Student: The target is a phage tail assembly chaperone-like domain-containing protein from an unclassified Pseudomonas, possibly just one domain of it: MPALVDVADQDDERAADEERYWRDTEIESIKWLRERHRDETEQAQKNTLTVDQYKELLAYIQTLRDWPQLEGFPGAEHRPVAPPWIAEHIRSGH

The starting design is a 64-residue minibinder: SEERKEIIKIAKIKQSKTLDILEYLEKLKENASGDEAKRINDLYVIALDIIDFLDDLIYELQRQ

This is the structural model for those sequences.
Amino acid sequence: MPALVDVADQDDERAADEERYWRDTEIESIKWLRERHRDETEQAQKNTLTVDQYKELLAYIQTLRDWPQLEGFPGAEHRPVAPPWIAEHIRSGH
Amino acid sequence: SEERKEIIKIAKIKQSKTLDILEYLEKLKENASGDEAKRINDLYVIALDIIDFLDDLIYELQRQ
């Protein structure tokens, strides 16, 4: 019977580790959008993201950083939801 | 700890206020040219760097 308790504890710890890994990977996959916004401004180019999209990006990143403290953690079905426009920019490499 | 949580809260507030500055600078740039536009861009970049620093600070405090 100790094995059943150990398995349940391992599943909880594994799920939390997986969700922290997912969160870190998600942030890394989209942080380049901040870098491009900065680079475009510094080079006096028109920004690809609007100011509102930039604000939505920051809010999403903050929510991702908070993920381990949110109520649904570590349930994958409760993951923070990305702004819809992010998929368009990731696919195009922007 | 309560101190860590308070610092994170303050960093998020400062980030929000810096975003308000970005919006104002964007409006100013619409009618700026030459050296004025360049100075506004420099300030905008500084504001972006502050936002990135605050995000890094939040990350480090939440990891620890």

Where do they meet?

Tutor: At a mostly helical site. The target's His37, Thr41, Val51, Tyr54 and Leu58 offer surface to pack against, alongside charged Arg34, Arg38, Lys55, Arg65 and Asp66. The binder faces them with two helices. The structures and binding effects we discuss are computed, not measured, however plausible they seem.

Student: What does Y59F do, on the binder's second helix?

Tutor: Predicted binding is weaker. Phenylalanine lies against the target's Arg65 as tyrosine does, lacking only the hydroxyl. Elsewhere, binder Lys12 loses its salt bridge to target Asp66, but the local contacts don't explain the decline.

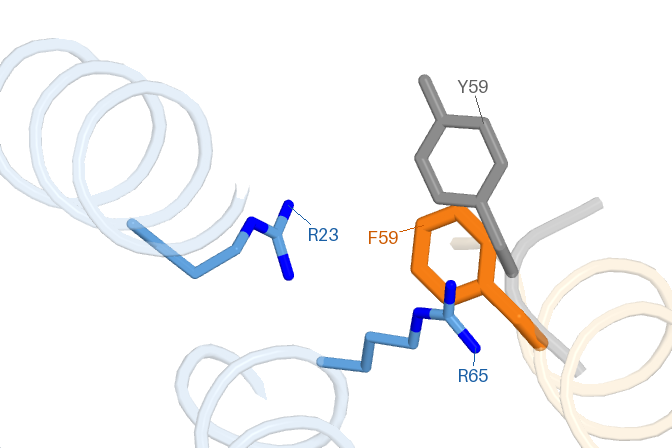
Y59F near the target's Arg23 and Arg65, with the old side chain gray, the new one orange and target residues blue. Dashes in these pictures mark polar contacts in a single prediction; only those that persist from model to model count as bonds in the text.

Student: And L48F, midway along that helix?

Tutor: Computed binding goes down sharply, and the complex cannot be placed reliably. The original leucine nestles among the target's His37, Arg38 and Tyr54. A rigid, bulkier ring may not fit there.

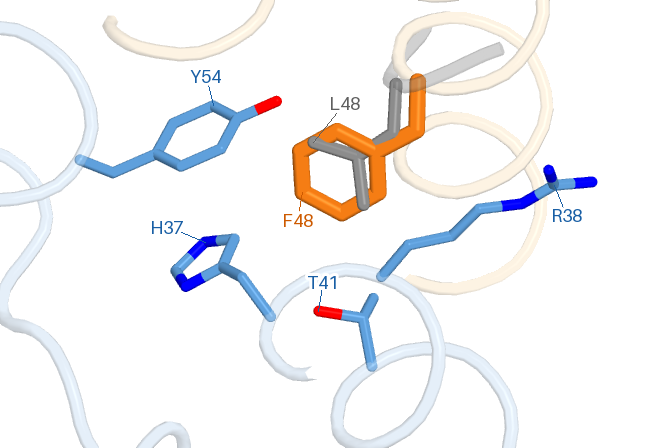
L48F with the target's His37, Arg38, Thr41 and Tyr54.

Student: What about L19F on the first helix, together with D55N and Y59S?

Tutor: That mutant is far inferior by the score, with no dependable binding geometry. In the current lead, Leu19 touches the target's Tyr54, Lys55 and Leu58, Asp55 pairs with its Arg34 and Arg65, and Tyr59 leans on its Arg65. Asparagine removes a charge and serine a ring, but we cannot single out a cause.

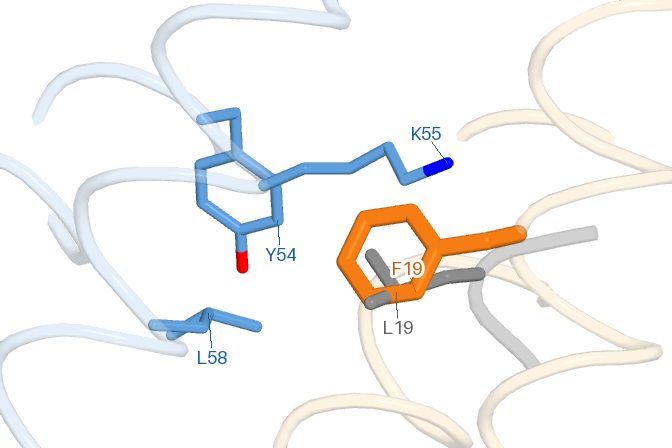
L19F with the target's Tyr54, Lys55 and Leu58.

Student: How do D49E and D52N fare, on the second helix?

Tutor: Predicted binding is about the same. The longer Glu49 keeps the salt bridge to target Arg38, while Asn52 replaces the one to target Arg34 with a hydrogen bond and packing. Binder Asp56 now pairs with the target's Lys31 and Arg34, which may compensate.

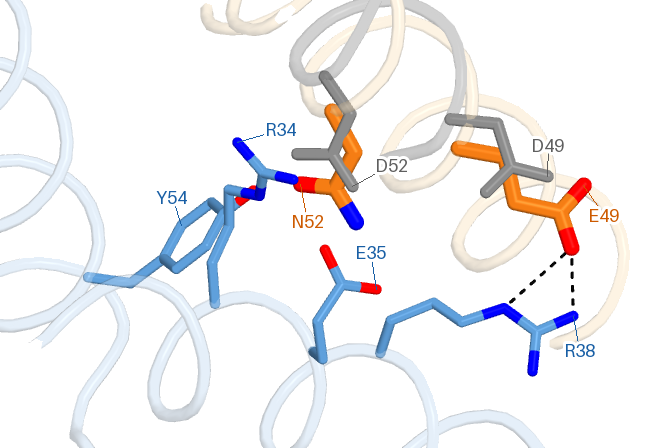
D52N and D49E with the target's Arg34, Glu35, Arg38 and Tyr54.

Student: Suppose we return to Leu48 with L48K.

Tutor: Predicted binding is much weaker, and the binder's placement is uncertain. Lysine would bring a positive charge beside target Arg38, where leucine supplies nonpolar packing. This spot seems sensitive to both shape and charge.

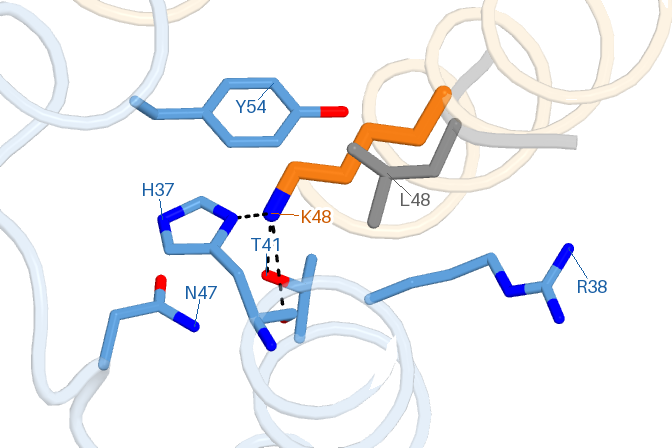
L48K with the target's His37, Arg38, Thr41, Asn47 and Tyr54.

Student: What happens with K12D, E23R and D55P?

Tutor: Computed binding goes down steeply, leaving no trustworthy arrangement to inspect. On the first helix, Lys12 normally pairs with target Asp66 and Glu23 with target Lys55, so both reversals could turn attraction into repulsion. Proline also removes Asp55's charge and tends to disrupt a helix. Any of these could contribute.

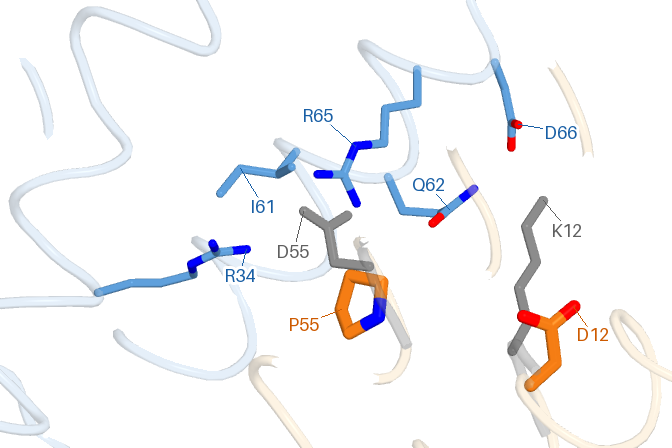
D55P and K12D with the target's Arg34, Ile61, Gln62, Arg65 and Asp66.

Student: And K12E, D55W and Q62W?

Tutor: By the score, this mutant is greatly inferior. Glu12 pairs with target Arg65 instead of Asp66. Trp55 rests against the target's Lys31, Arg34 and Ile61, giving up aspartate's salt bridges. Near the binder's end, Trp62 touches the target's Arg23 and Arg65 but loses glutamine's hydrogen bond to Asp66. The added bulk seems a poor trade for those polar interactions.

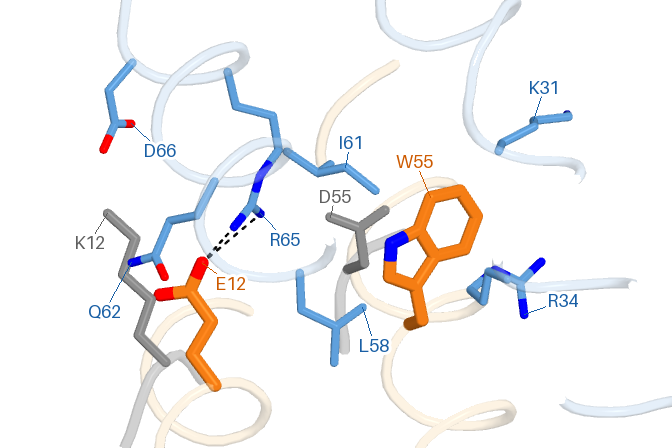
D55W and K12E with the target's Lys31, Arg34, Leu58, Ile61, Gln62, Arg65 and Asp66.

Student: What about D55S alone?

Tutor: Computed binding is essentially unchanged. Serine only grazes the target's Arg34, Leu58 and Arg65, so aspartate's salt bridges vanish. Binder Asp56 picks up Arg34, perhaps covering the loss. Charge at position 55 therefore looks dispensable, and its removal alone probably doesn't explain the earlier setbacks.

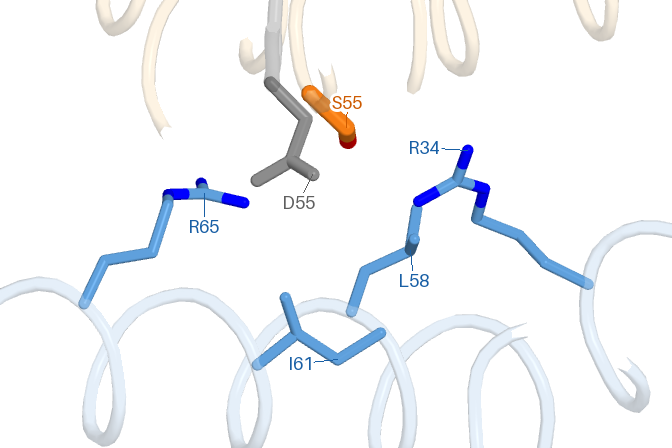
D55S with the target's Arg34, Leu58, Ile61 and Arg65.

Student: And Y59S alone?

Tutor: Predicted binding is stronger, and this becomes the current lead. Serine keeps tyrosine's contact with target Arg65 and adds a hydrogen bond to it, while the backbone of binder Gln64 gains one to target Arg23. A hydroxyl close to the helix may suit that arginine better than either aromatic ring.

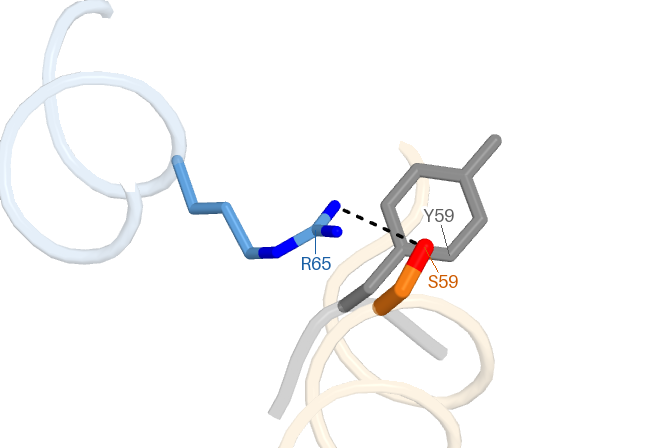
Y59S with the target's Arg65.

Student: Building on that, what do E23Q, E26V and N41L do?

Tutor: Computed binding goes down. On the first helix, Gln23 escapes the like charge of target Asp52 and hydrogen-bonds to it and Lys55, but forfeits the Lys55 salt bridge. Val26 touches target Val51, as glutamate does. On the second, Leu41 cannot make asparagine's hydrogen bond to the backbone of target Thr41. Binder Ser59's bond to target Arg65 goes too, so the polar losses may outweigh the gains.

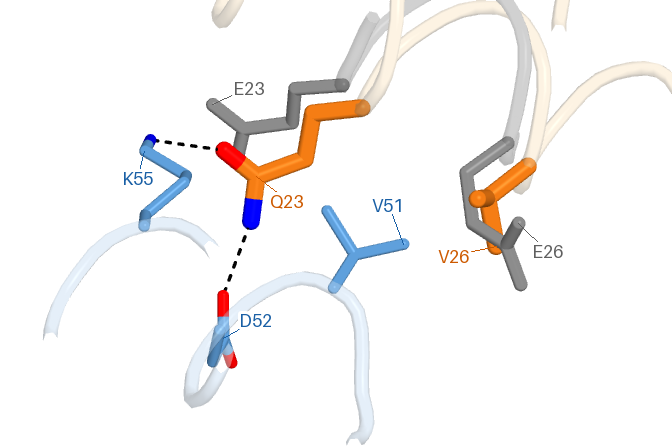
E23Q and E26V with the target's Val51, Asp52 and Lys55.

Student: What of I7M with Q62E?

Tutor: Predicted binding is far weaker. Position 7, on the first helix, makes no lasting target contact with either side chain. Glu62 gains a salt bridge to target Arg65, but puts a negative charge beside target Asp66, glutamine's hydrogen-bond partner. That repulsion is the likelier cause, though it isn't isolated.

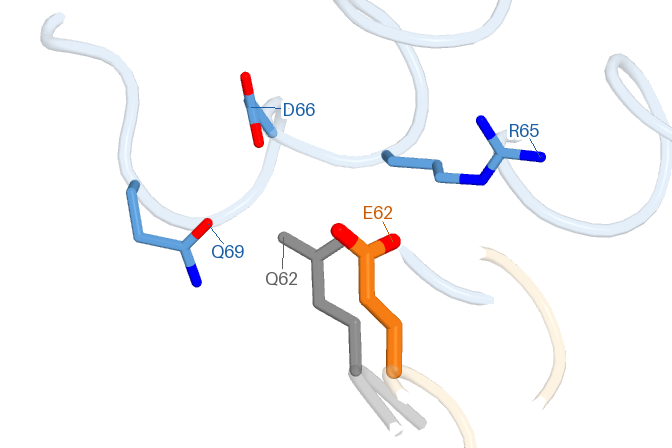
Q62E with the target's Arg65, Asp66 and Gln69.

Student: How about V45Q, L48Y and D49Y, all on the second helix?

Tutor: The mutant is markedly inferior by the score. Valine touches the target's Arg38, Thr41 and Glu42, whereas Gln45 keeps only Thr41, hydrogen-bonding to its backbone. Tyr48 reaches the target's His37, Thr41 and Tyr54 but leaves Arg38. Tyr49 drops the Arg38 salt bridge and merely brushes Glu42. The result echoes L48F, although the blame may be shared.

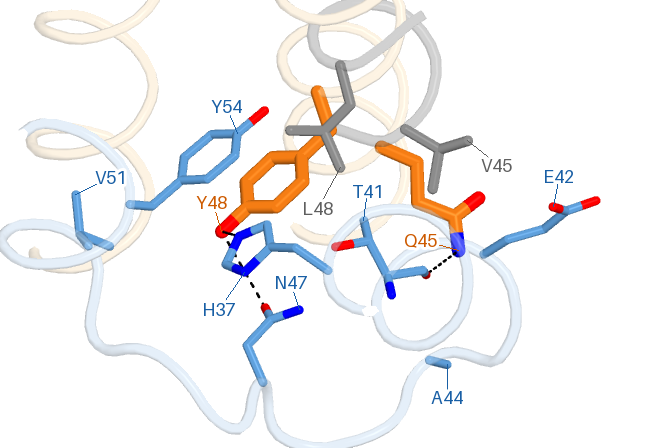
L48Y and V45Q with the target's His37, Thr41, Glu42, Ala44, Asn47, Val51 and Tyr54.

Student: And E3M, I7M and L19F, on the first helix?

Tutor: Computed binding goes up, making this the current lead. Neither methionine engages the target consistently. In the previous lead, Leu19 touches the target's Tyr54 and Leu58; Phe19 covers those plus Val51 and Lys55. Binder Gln15 also gains a hydrogen bond to target Gln62, while the salt bridges from binder Lys12 and Glu23 disappear. The ring's broader packing plausibly helps, but L19F is never tested alone, and it fares badly alongside D55N and Y59S, so context matters.

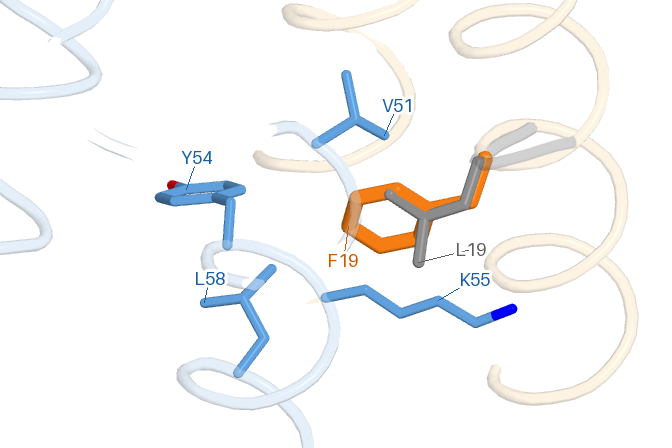
L19F with the target's Val51, Tyr54, Lys55 and Leu58, the old binder laid onto the new pose.

Student: What does S33G do, in the loop between the binder's helices?

Tutor: The score is practically level, so the current lead keeps its serine. Neither residue holds a contact with the target, and glycine's extra flexibility brings no evident benefit.

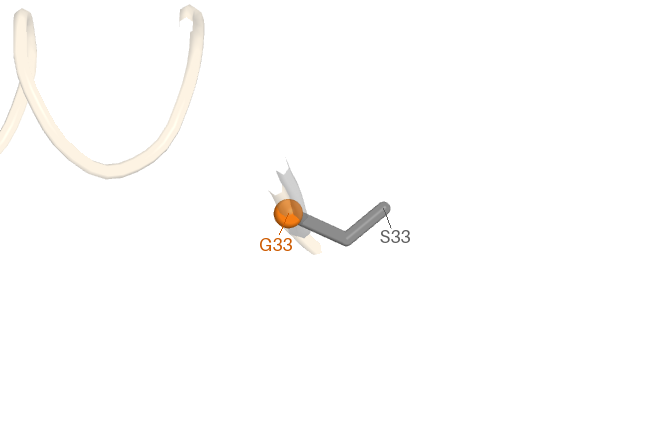
S33G, with no target residue close enough to be drawn.

Student: And E26D with S59T?

Tutor: Predicted binding is weaker. Asp26 sits against target Val51, which glutamate only skims in the current lead. Thr59 keeps serine's hydrogen bond and contact with target Arg65. However, binder Lys12 and Ile58 lose touch with target Gln62, and binder Gln62 loses a hydrogen bond to target Arg65. Threonine's extra methyl may disturb that end, but either mutation could be responsible.

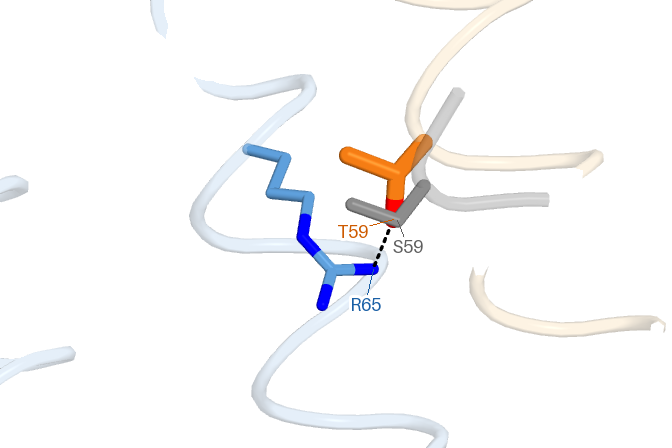
S59T with the target's Arg65.

Student: What about A11L and L22M, on the first helix?

Tutor: This mutant is superior by the score and becomes the current lead. Like alanine, Leu11 has no persistent target contact. Met22 meets target Val51, just as leucine does. Binder Glu26 gains a hydrogen bond to Val51's backbone, and binder Tyr44 one to target His37. Flexible methionine might let these neighbors settle, though neither mutation can be credited alone.

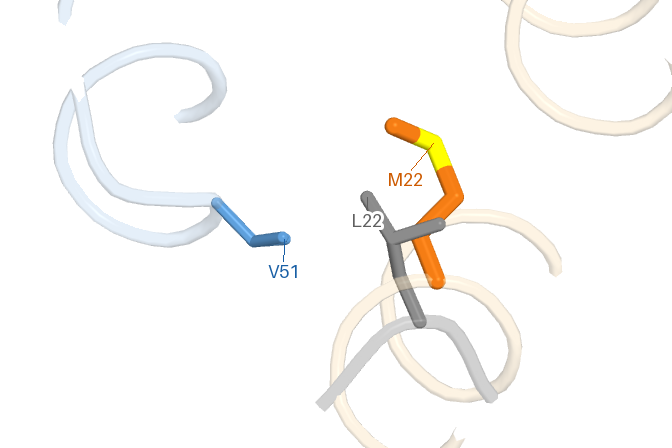
L22M with the target's Val51.

Student: Which design comes out best overall?

Tutor: That one, carrying E3M, I7M, A11L, L19F, L22M and Y59S. Its predicted binding is much stronger than the starting design's, and its interface is modelled with confidence. Its sequence is: SEMRKEMIKILKIKQSKTFDIMEYLEKLKENASGDEAKRINDLYVIALDIIDFLDDLISELQRQ

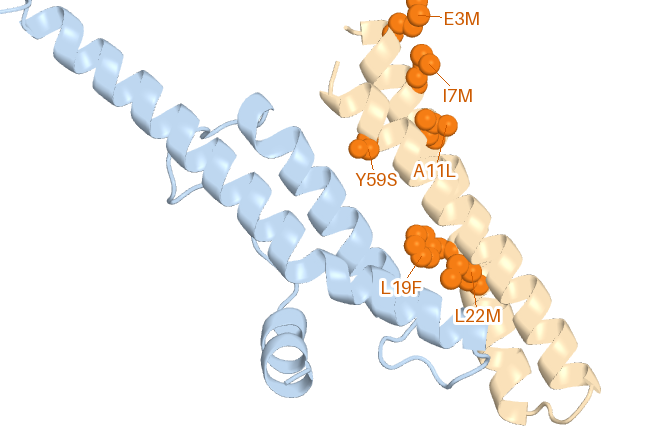
The final complex, with the target pale blue, the binder pale orange and side chains that differ from the start as orange spheres.

Student: So what does this target want from a binder?

Tutor: The predictions favor a nonpolar center with polar partners around it. Keep Leu48 against the target's His37, Arg38, Thr41 and Tyr54. The best design also places Phe19 over the target's Tyr54, Lys55 and Leu58, Met22 on Val51, and Val45 on Thr41.

Around these, binder Asp49, Asp52 and Asp55 meet the target's Arg34, Arg38 and Arg65, though the charges at 52 and 55 appear individually replaceable. Small, polar Ser59 suits target Arg65, and neutral Gln62 can hydrogen-bond to both Arg65 and Asp66. Binder Gln15, Glu26, Asn41 and Tyr44 supply further hydrogen bonds.

The predictions argue against a ring or a positive charge at binder position 48, and against phenylalanine at 59. More tentatively, since these changes come in combinations, avoid proline or tryptophan at 55, an acid or bulky ring at 62, and charge reversals at 12 and 23.